The target is a LuxR-family two-component transcriptional regulator from Bacteroidota: MEPKIRVLIADDHQLVRKGFVSILEQIPQVEIVADAANGREVMDAFRRGIRADVVMLDYEMPLMNGLETLEQLKKDYFGIKVIMLTMLNERSIIQQAIEKGADGFLFKNTSIAELSSAIYKVNQGEKYFAGEVALTLAKPAASIQNQALLELLSERELEILKLVAQGFSSTEIGQQLFISPRTVDTHRNNLIQKLEVRGIAGLVQLAIKNKLV

The starting design is a 63-residue minibinder: MSEAERKARAFAKYLTQFYILKMAEKIQERKVARSGTPEYRRTLREYQEELRRIERKMEEILQ

Here is the predicted structure of the unmutated complex.
Amino acid sequence: MEPKIRVLIADDHQLVRKGFVSILEQIPQVEIVADAANGREVMDAFRRGIRADVVMLDYEMPLMNGLETLEQLKKDYFGIKVIMLTMLNERSIIQQAIEKGADGFLFKNTSIAELSSAIYKVNQGEKYFAGEVALTLAKPAASIQNQALLELLSERELEILKLVAQGFSSTEIGQQLFISPRTVDTHRNNLIQKLEVRGIAGLVQLAIKNKLV
Amino acid sequence: MSEAERKARAFAKYLTQFYILKMAEKIQERKVARSGTPEYRRTLREYQEELRRIERKMEEILQ
């Protein structure tokens, strides 16, 4: 059996971090060697001699954030692979991560299959940037493009987007609009594609940014 | 940063935490079903309590 890939995960939320460890443990090739609440704890673990192949860093952490930690790891520890985790599709953060030498960039709500693929490829020396990340880098400033796409929505599509952004379930939306929850899911999936956002989180972010709720 | 941007960031952060914990909850439910140790049951309750807290936070942001 091949040696496992040793992973350190950093995220500032204790239960979310515990849950993410549990998710990563579902990946047969992965061993979680440590977890950390912030970048300072990451650096302390390395100073104490932790042996990790891949570090997964949340961006928003107190004391020492993910970009600062990425930069320091790359300065101090040759050969460490770093995957940035974020929920925000922000061009400047992605660009800084690339400039500072990130080996991968994923959204935190990605699938176990994508996590496994990313960890494996990055450990082998490949770069892994989720498709949505590549699309963000290729596009003009997101707010201008998203506003134009919003104007292409029908009244019905806009109505559903507003309800999704308010946190209503597909069942609740279906009840309000007198359509089935399955039909609501179809509309939601169509909205995700049409507005070129990442999942439900992207829909909500876009709606709030554009003051639809 | 505008108020709308602060709200969008906060909501998206909570929603991401929610998805991670829902997946972790499902994994933990299987662990409890196979071996309902007190530790496994405690962890499941912790996930469930935090999921309810996150839902309340998301509702507050949208008000």

The site includes a largely nonpolar helical face of the target (Leu15, Val16, Gly19, Phe20, Ile23) and target loops carrying His13, Glu60, Met87, Leu88, Glu90, Lys108 and Asn109. It extends to the regions around target Phe168 and Ile200.

All structures and binding changes described here are computed predictions, not measurements. Each design is compared with the parent sequence, meaning the best design so far. Residues belong to the two-helix binder unless marked as the target's.

## Design 1: Lys13 to Tyr

Lys13, in the first helix, forms a salt bridge with target Asp12. With Tyr there, the predicted binding outlook is strongly negative. No reliable binding arrangement emerges, perhaps because a bulky, neutral ring replaces a charge suited to this acidic spot.

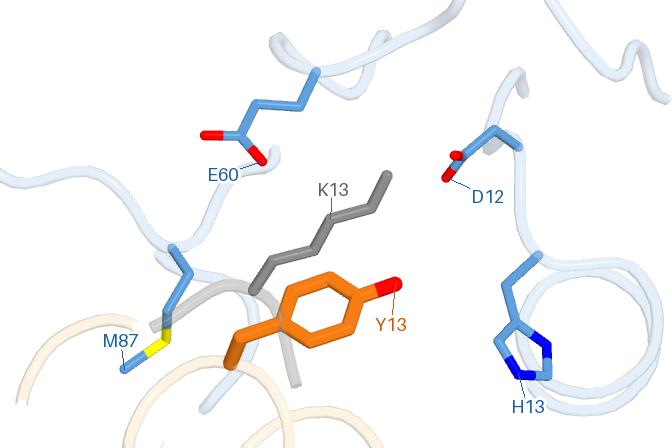
Lys13 to Tyr near target Asp12, Glu60 and Met87, with the old side chain gray, the new one orange and target residues blue. Dashes in these pictures mark polar contacts in a single prediction; a bond that most other predictions lack is treated as absent in the text.

## Design 2: Ala8 to Phe

Ala8, in the first helix, rests against target Ile208. Substituting Phe probably impairs binding, according to the prediction. The ring lies against target Leu88 instead, suggesting that it does not fit where the methyl group sat.

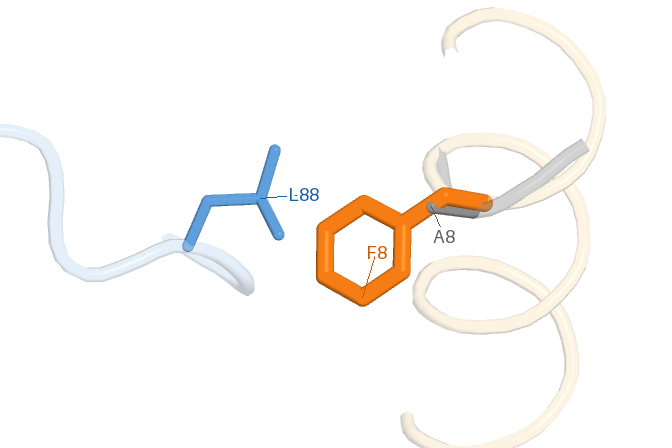
Ala8 to Phe beside target Leu88, with the parent overlaid on the new pose.

## Design 3: Ala12 to Ile, Ile20 to Val, Arg34 to Ala

Along the first helix, Ala12 touches target Met87 and Leu88, Ile20 meets target Val16, Phe20 and Lys108, and Arg34 has no lasting contact. Introduced together, the substitutions improve predicted binding, and this design becomes the parent sequence.

Ile12 and Val20 keep the same partners, while Ala34 stays uninvolved. The larger Ile12 may fill its nonpolar patch better, but no substitution can be credited individually.

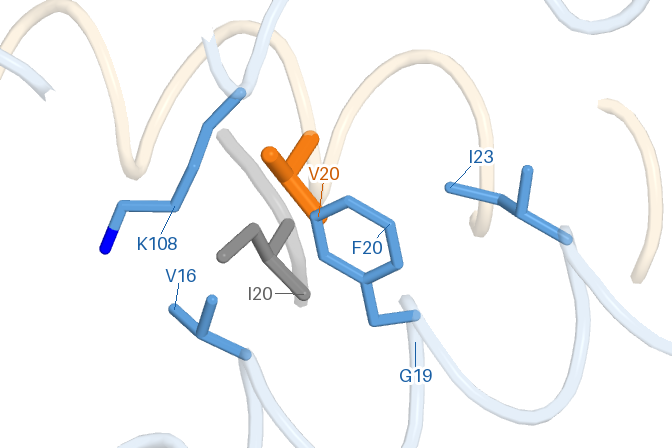
Ile20 to Val among target Val16, Phe20 and Lys108.

## Design 4: Arg9 to Tyr

Arg9, in the first helix, forms salt bridges with target Glu60 and Glu90. Tyr seems to hurt modelled binding. It leans on target Leu88, which apparently does not make up for losing both charge pairs.

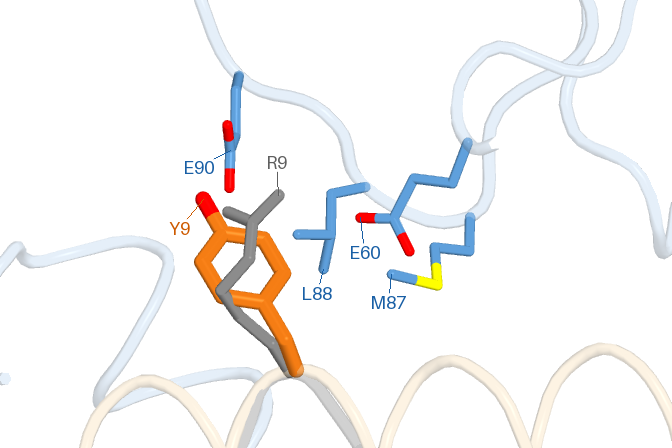
Arg9 to Tyr near target Glu60, Leu88 and Glu90, with the parent overlaid on the new pose.

## Design 5: Arg9 to Tyr, Tyr14 to His, Lys26 to Gly

The salt-bridging Arg9 is replaced again, along with two first-helix residues that lack stable target contacts. Against the target, this variant is predicted to perform worse than the parent sequence. Tyr9 touches target Leu88 and hydrogen-bonds to target Glu90, while His14 and Gly26 find no partner. The neutral hydroxyl seems a poor stand-in for a positive charge.

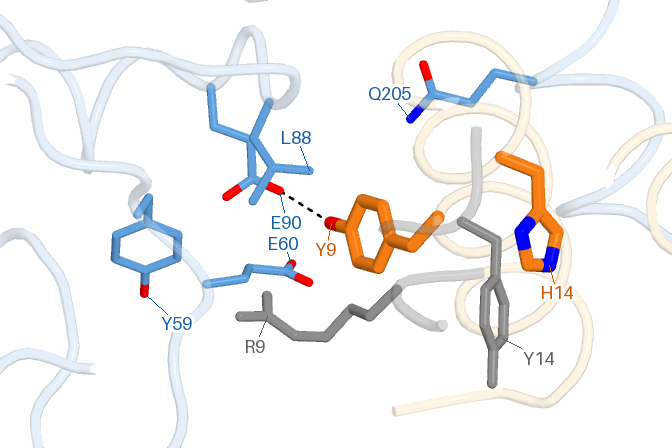
Arg9 to Tyr and Tyr14 to His, with target Glu60, Leu88 and Glu90.

## Design 6: Glu5 to Asp

Glu5, early in the first helix, has no consistent target contact. When it is shortened to Asp, computed affinity holds about steady, and the substitution is not kept. Asp5 gains a hydrogen bond to target Gln205, which may be worth little in competition with water.

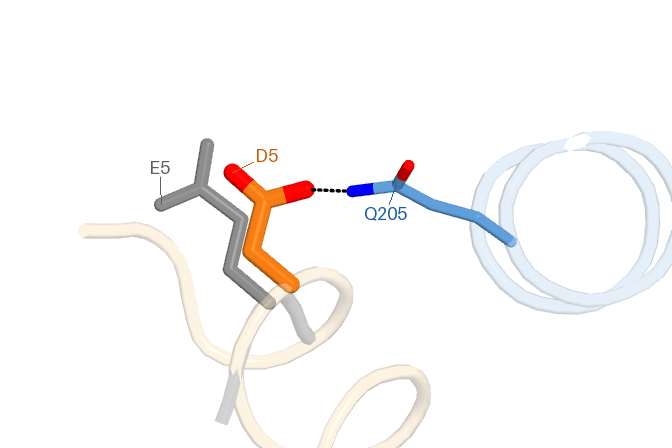
Glu5 to Asp beside target Gln205, with the parent overlaid on the new pose.

## Design 7: Val20 to Ala

Val20 nestles against target Val16, Phe20 and Lys108. The computed outlook for Ala is much poorer binding. Ala20 holds none of those contacts, and the binder adopts a different pose. A lone methyl group is probably too short to anchor the helix here.

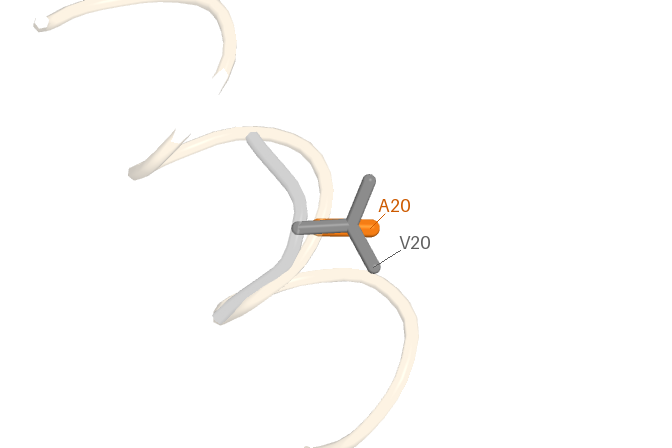
Val20 to Ala, with the parent overlaid on the new pose and no target residue close enough to draw.

## Design 8: Lys26 to Gly

Lys26, which does not steadily engage the target, now changes alone. Gly probably makes little difference to modelled binding, and the parent sequence stays. Gly26 also lacks contacts, and its neutrality fits with the loss of Arg9 being the main liability in design 5.

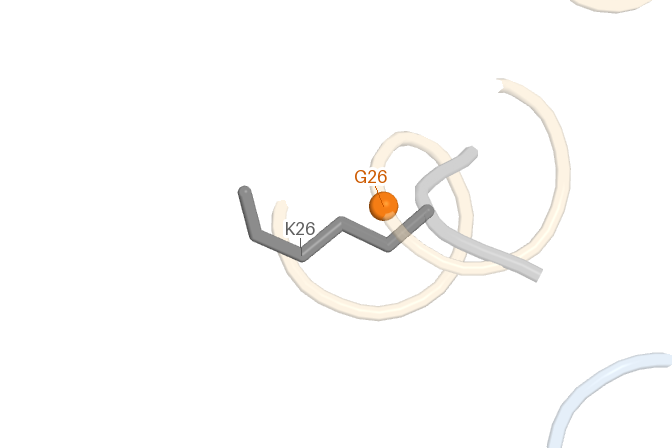
Lys26 to Gly, with no target residue close enough to draw.

## Design 9: Glu5 to Ile, Ala24 to Val, Leu62 to Pro

Glu5 has no regular partner, Ala24 in the first helix sits against target Gly19, and Leu62 at the end of the second touches target Ile200. In this binder, the combination severely impairs predicted binding.

No dependable pose remains to show which substitution is responsible. Val may crowd the close approach to target Gly19, and Pro may disturb the helix end.

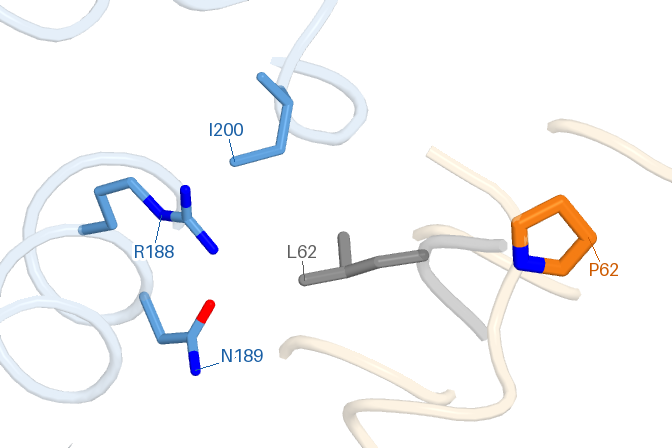
Leu62 to Pro, overlaid on the parent's pose near target Arg188, Asn189 and Ile200.

## Design 10: Ala24 to Gln

Here only Ala24, the residue facing target Gly19, changes. Gln seems to hurt predicted binding badly, and the binder cannot be placed with confidence. Glycine lets a neighboring helix approach closely, so there is probably little room beyond a methyl group. That could also account for design 9.

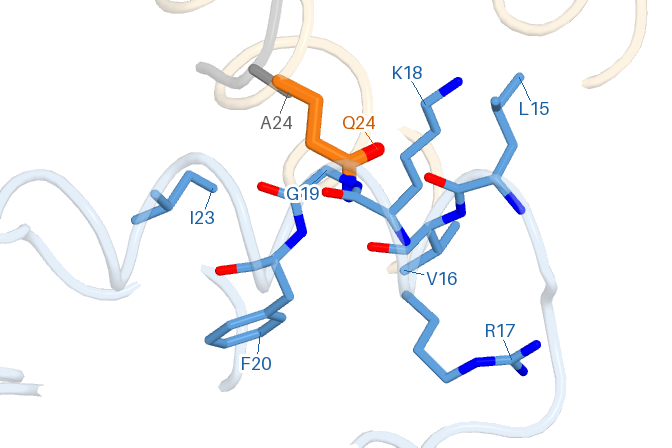
Ala24 to Gln, overlaid on the parent's pose near target Val16, Gly19 and Ile23.

## Design 11: Phe11 to Gly, Leu15 to Lys, Tyr19 to Leu

Of these first-helix residues, only Tyr19 has a steady partner in the parent sequence, target Asn109. The variant is expected to perform about on par with the parent and is not carried forward.

The pose shifts, with Leu19 keeping the contact to target Asn109 and Val20 joining it. Gly11 and Lys15 remain unengaged. Position 19 apparently does not require an aromatic ring.

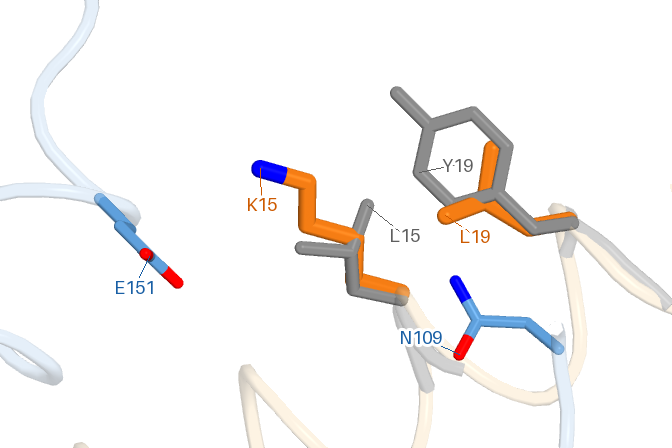
Tyr19 to Leu and Leu15 to Lys with target Asn109 and Glu151, the parent overlaid on the new pose.

## Design 12: Lys13 to Arg, Phe18 to Tyr, Leu21 to Ile

In the parent's first helix, Lys13 lies against target Met87, Phe18 has no stable contact, and Leu21 covers target Leu15 and Val16. With these substitutions, computed affinity falls.

Arg13 forms salt bridges with target Asp12 and Glu60, Tyr18 stays unengaged, and Ile21 keeps both partners. These contacts do not explain the decline.

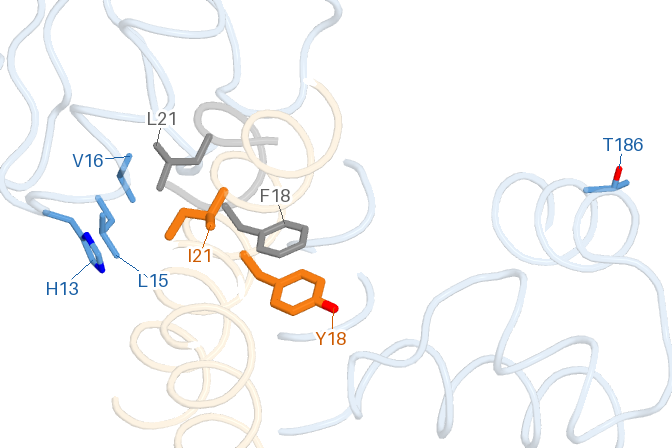
Leu21 to Ile and Phe18 to Tyr, with target His13, Leu15 and Val16.

## Design 13: Ala8 to Glu, Leu15 to His, Val20 to Tyr

Ala8 and Leu15 lack persistent contacts in this parent, while Val20 meets target Val16, Phe20 and Lys108. The predicted binding outlook for the combination is negative.

In a shifted pose, Tyr20 reaches target Phe20 and Leu85, His15 grazes target Asn109, and Glu8 has no partner. The large ring may displace the helix, although its effect is not isolated.

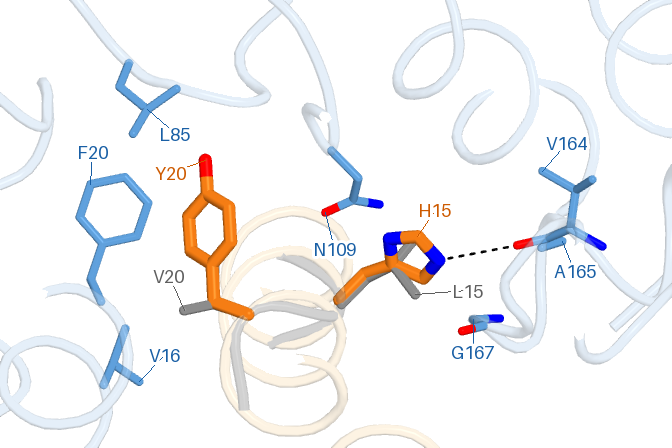
Val20 to Tyr and Leu15 to His with target Phe20, Leu85 and Asn109, the parent overlaid on the new pose.

## Design 14: Glu50 to Gln

Glu50, in the second helix, hydrogen-bonds to target His13 and lies against both that residue and target Leu15. Gln is predicted to impair binding greatly, leaving no convincing pose. Since the two side chains are similar in size, the carboxylate's charge or hydrogen-bonding pattern probably matters.

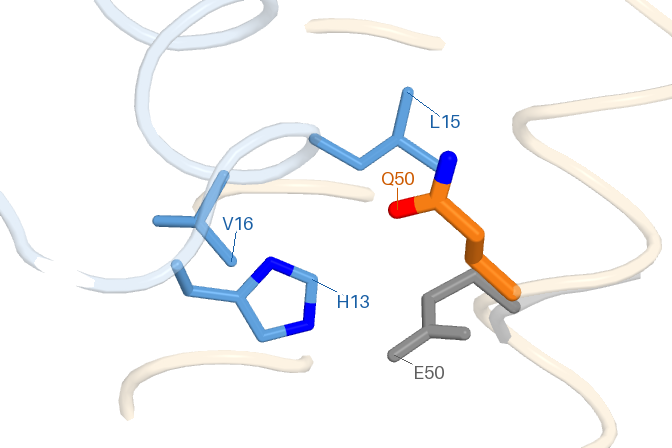
Glu50 to Gln, overlaid on the parent's pose near target His13, Leu15 and Val16.

## Design 15: Tyr19 to Asp

Tyr19 rests on target Asn109. When introduced here, Asp improves predicted binding, and this design becomes the parent sequence.

Asp19 keeps the contact and adds a hydrogen bond to target Asn109, while a shift in pose brings Thr16 against the same residue. A short hydrogen-bond acceptor seems to suit this polar partner better than the packing offered by Tyr or, in design 11, Leu.

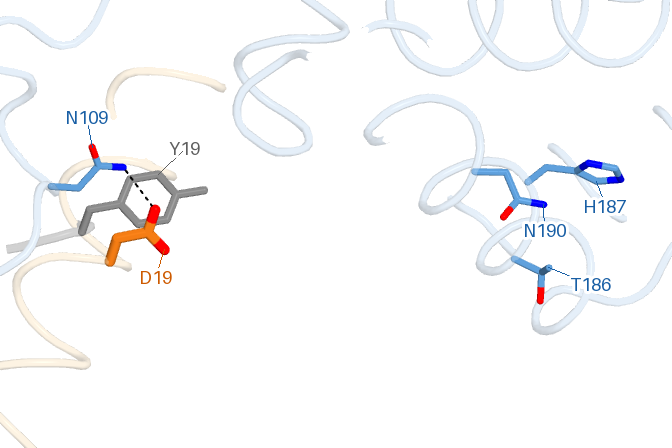
Tyr19 to Asp, with target Asn109, Thr186, His187 and Asn190.

## Design 16: Leu15 to Ile, Ile27 to Arg, Leu62 to Glu

Leu15 now brushes target Ile200 and Ala201, Ile27 in the first helix meets target Ile23 and Gln26, and Leu62 lies along target Gly167, Phe168 and Ser169. With all three replaced, predicted affinity falls.

Ile15 settles on target Ala201. Arg27 hydrogen-bonds to target Ser22 and Gln26 but leaves target Ile23. Glu62 touches target Phe168 and bonds to the backbone of target Ser169, yet sits close to target Glu172. Elsewhere, Ala4 and Ala8 reach target Val213 and Lys7 reaches target Gln166, while Thr43 loses its hydrogen bond to target Lys18. Repulsion between the glutamates and the lost contacts may outweigh the gains, but the substitutions cannot be judged separately.

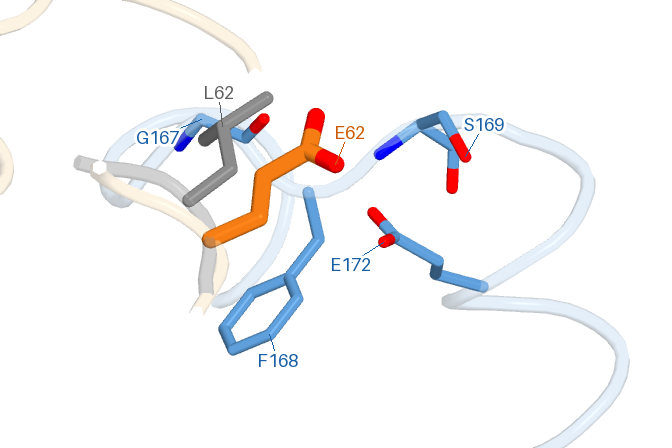
Leu62 to Glu beside target Gly167, Phe168, Ser169 and Glu172.

## The best design and what the target favors

Design 15 is the best overall, with far better predicted binding than the start and a confidently modelled interface. It carries Ala12 to Ile, Tyr19 to Asp, Ile20 to Val and Arg34 to Ala.

Its sequence is: MSEAERKARAFIKYLTQFDVLKMAEKIQERKVAASGTPEYRRTLREYQEELRRIERKMEEILQ

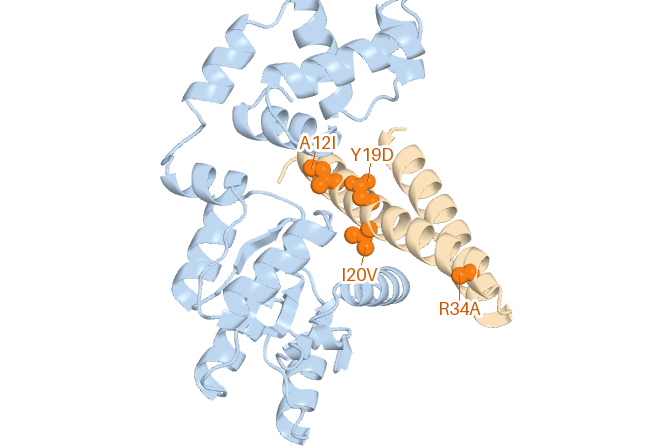
The final complex, with the target pale blue, the binder pale orange and side chains that differ from the start as orange spheres.

The predictions favor a closely fitted nonpolar face on the first helix. Position 20 suits a medium aliphatic side chain such as Val against target Val16 and Lys108, and position 24 a small Ala opposite target Gly19. The best design also places Ile12 on target Met87, Leu88, Ala201 and Val204, Leu21 on target Leu15 and Val16, Ile27 on target Ile23, and the second helix's Leu62 on target Phe168, though these positions are only varied in combination.

Around that face, the predictions favor specific polar partners: positive Arg9 and Lys13 for target Glu90 and Glu60, Asp19 for target Asn109, and Glu50 for target His13. They disfavor Tyr in place of either positive charge, bulk at positions 8 and 24, Ala at 20 and a neutral amide at 50. Less certainly, they also argue against a large ring at position 20 and an acidic side chain beside target Glu172.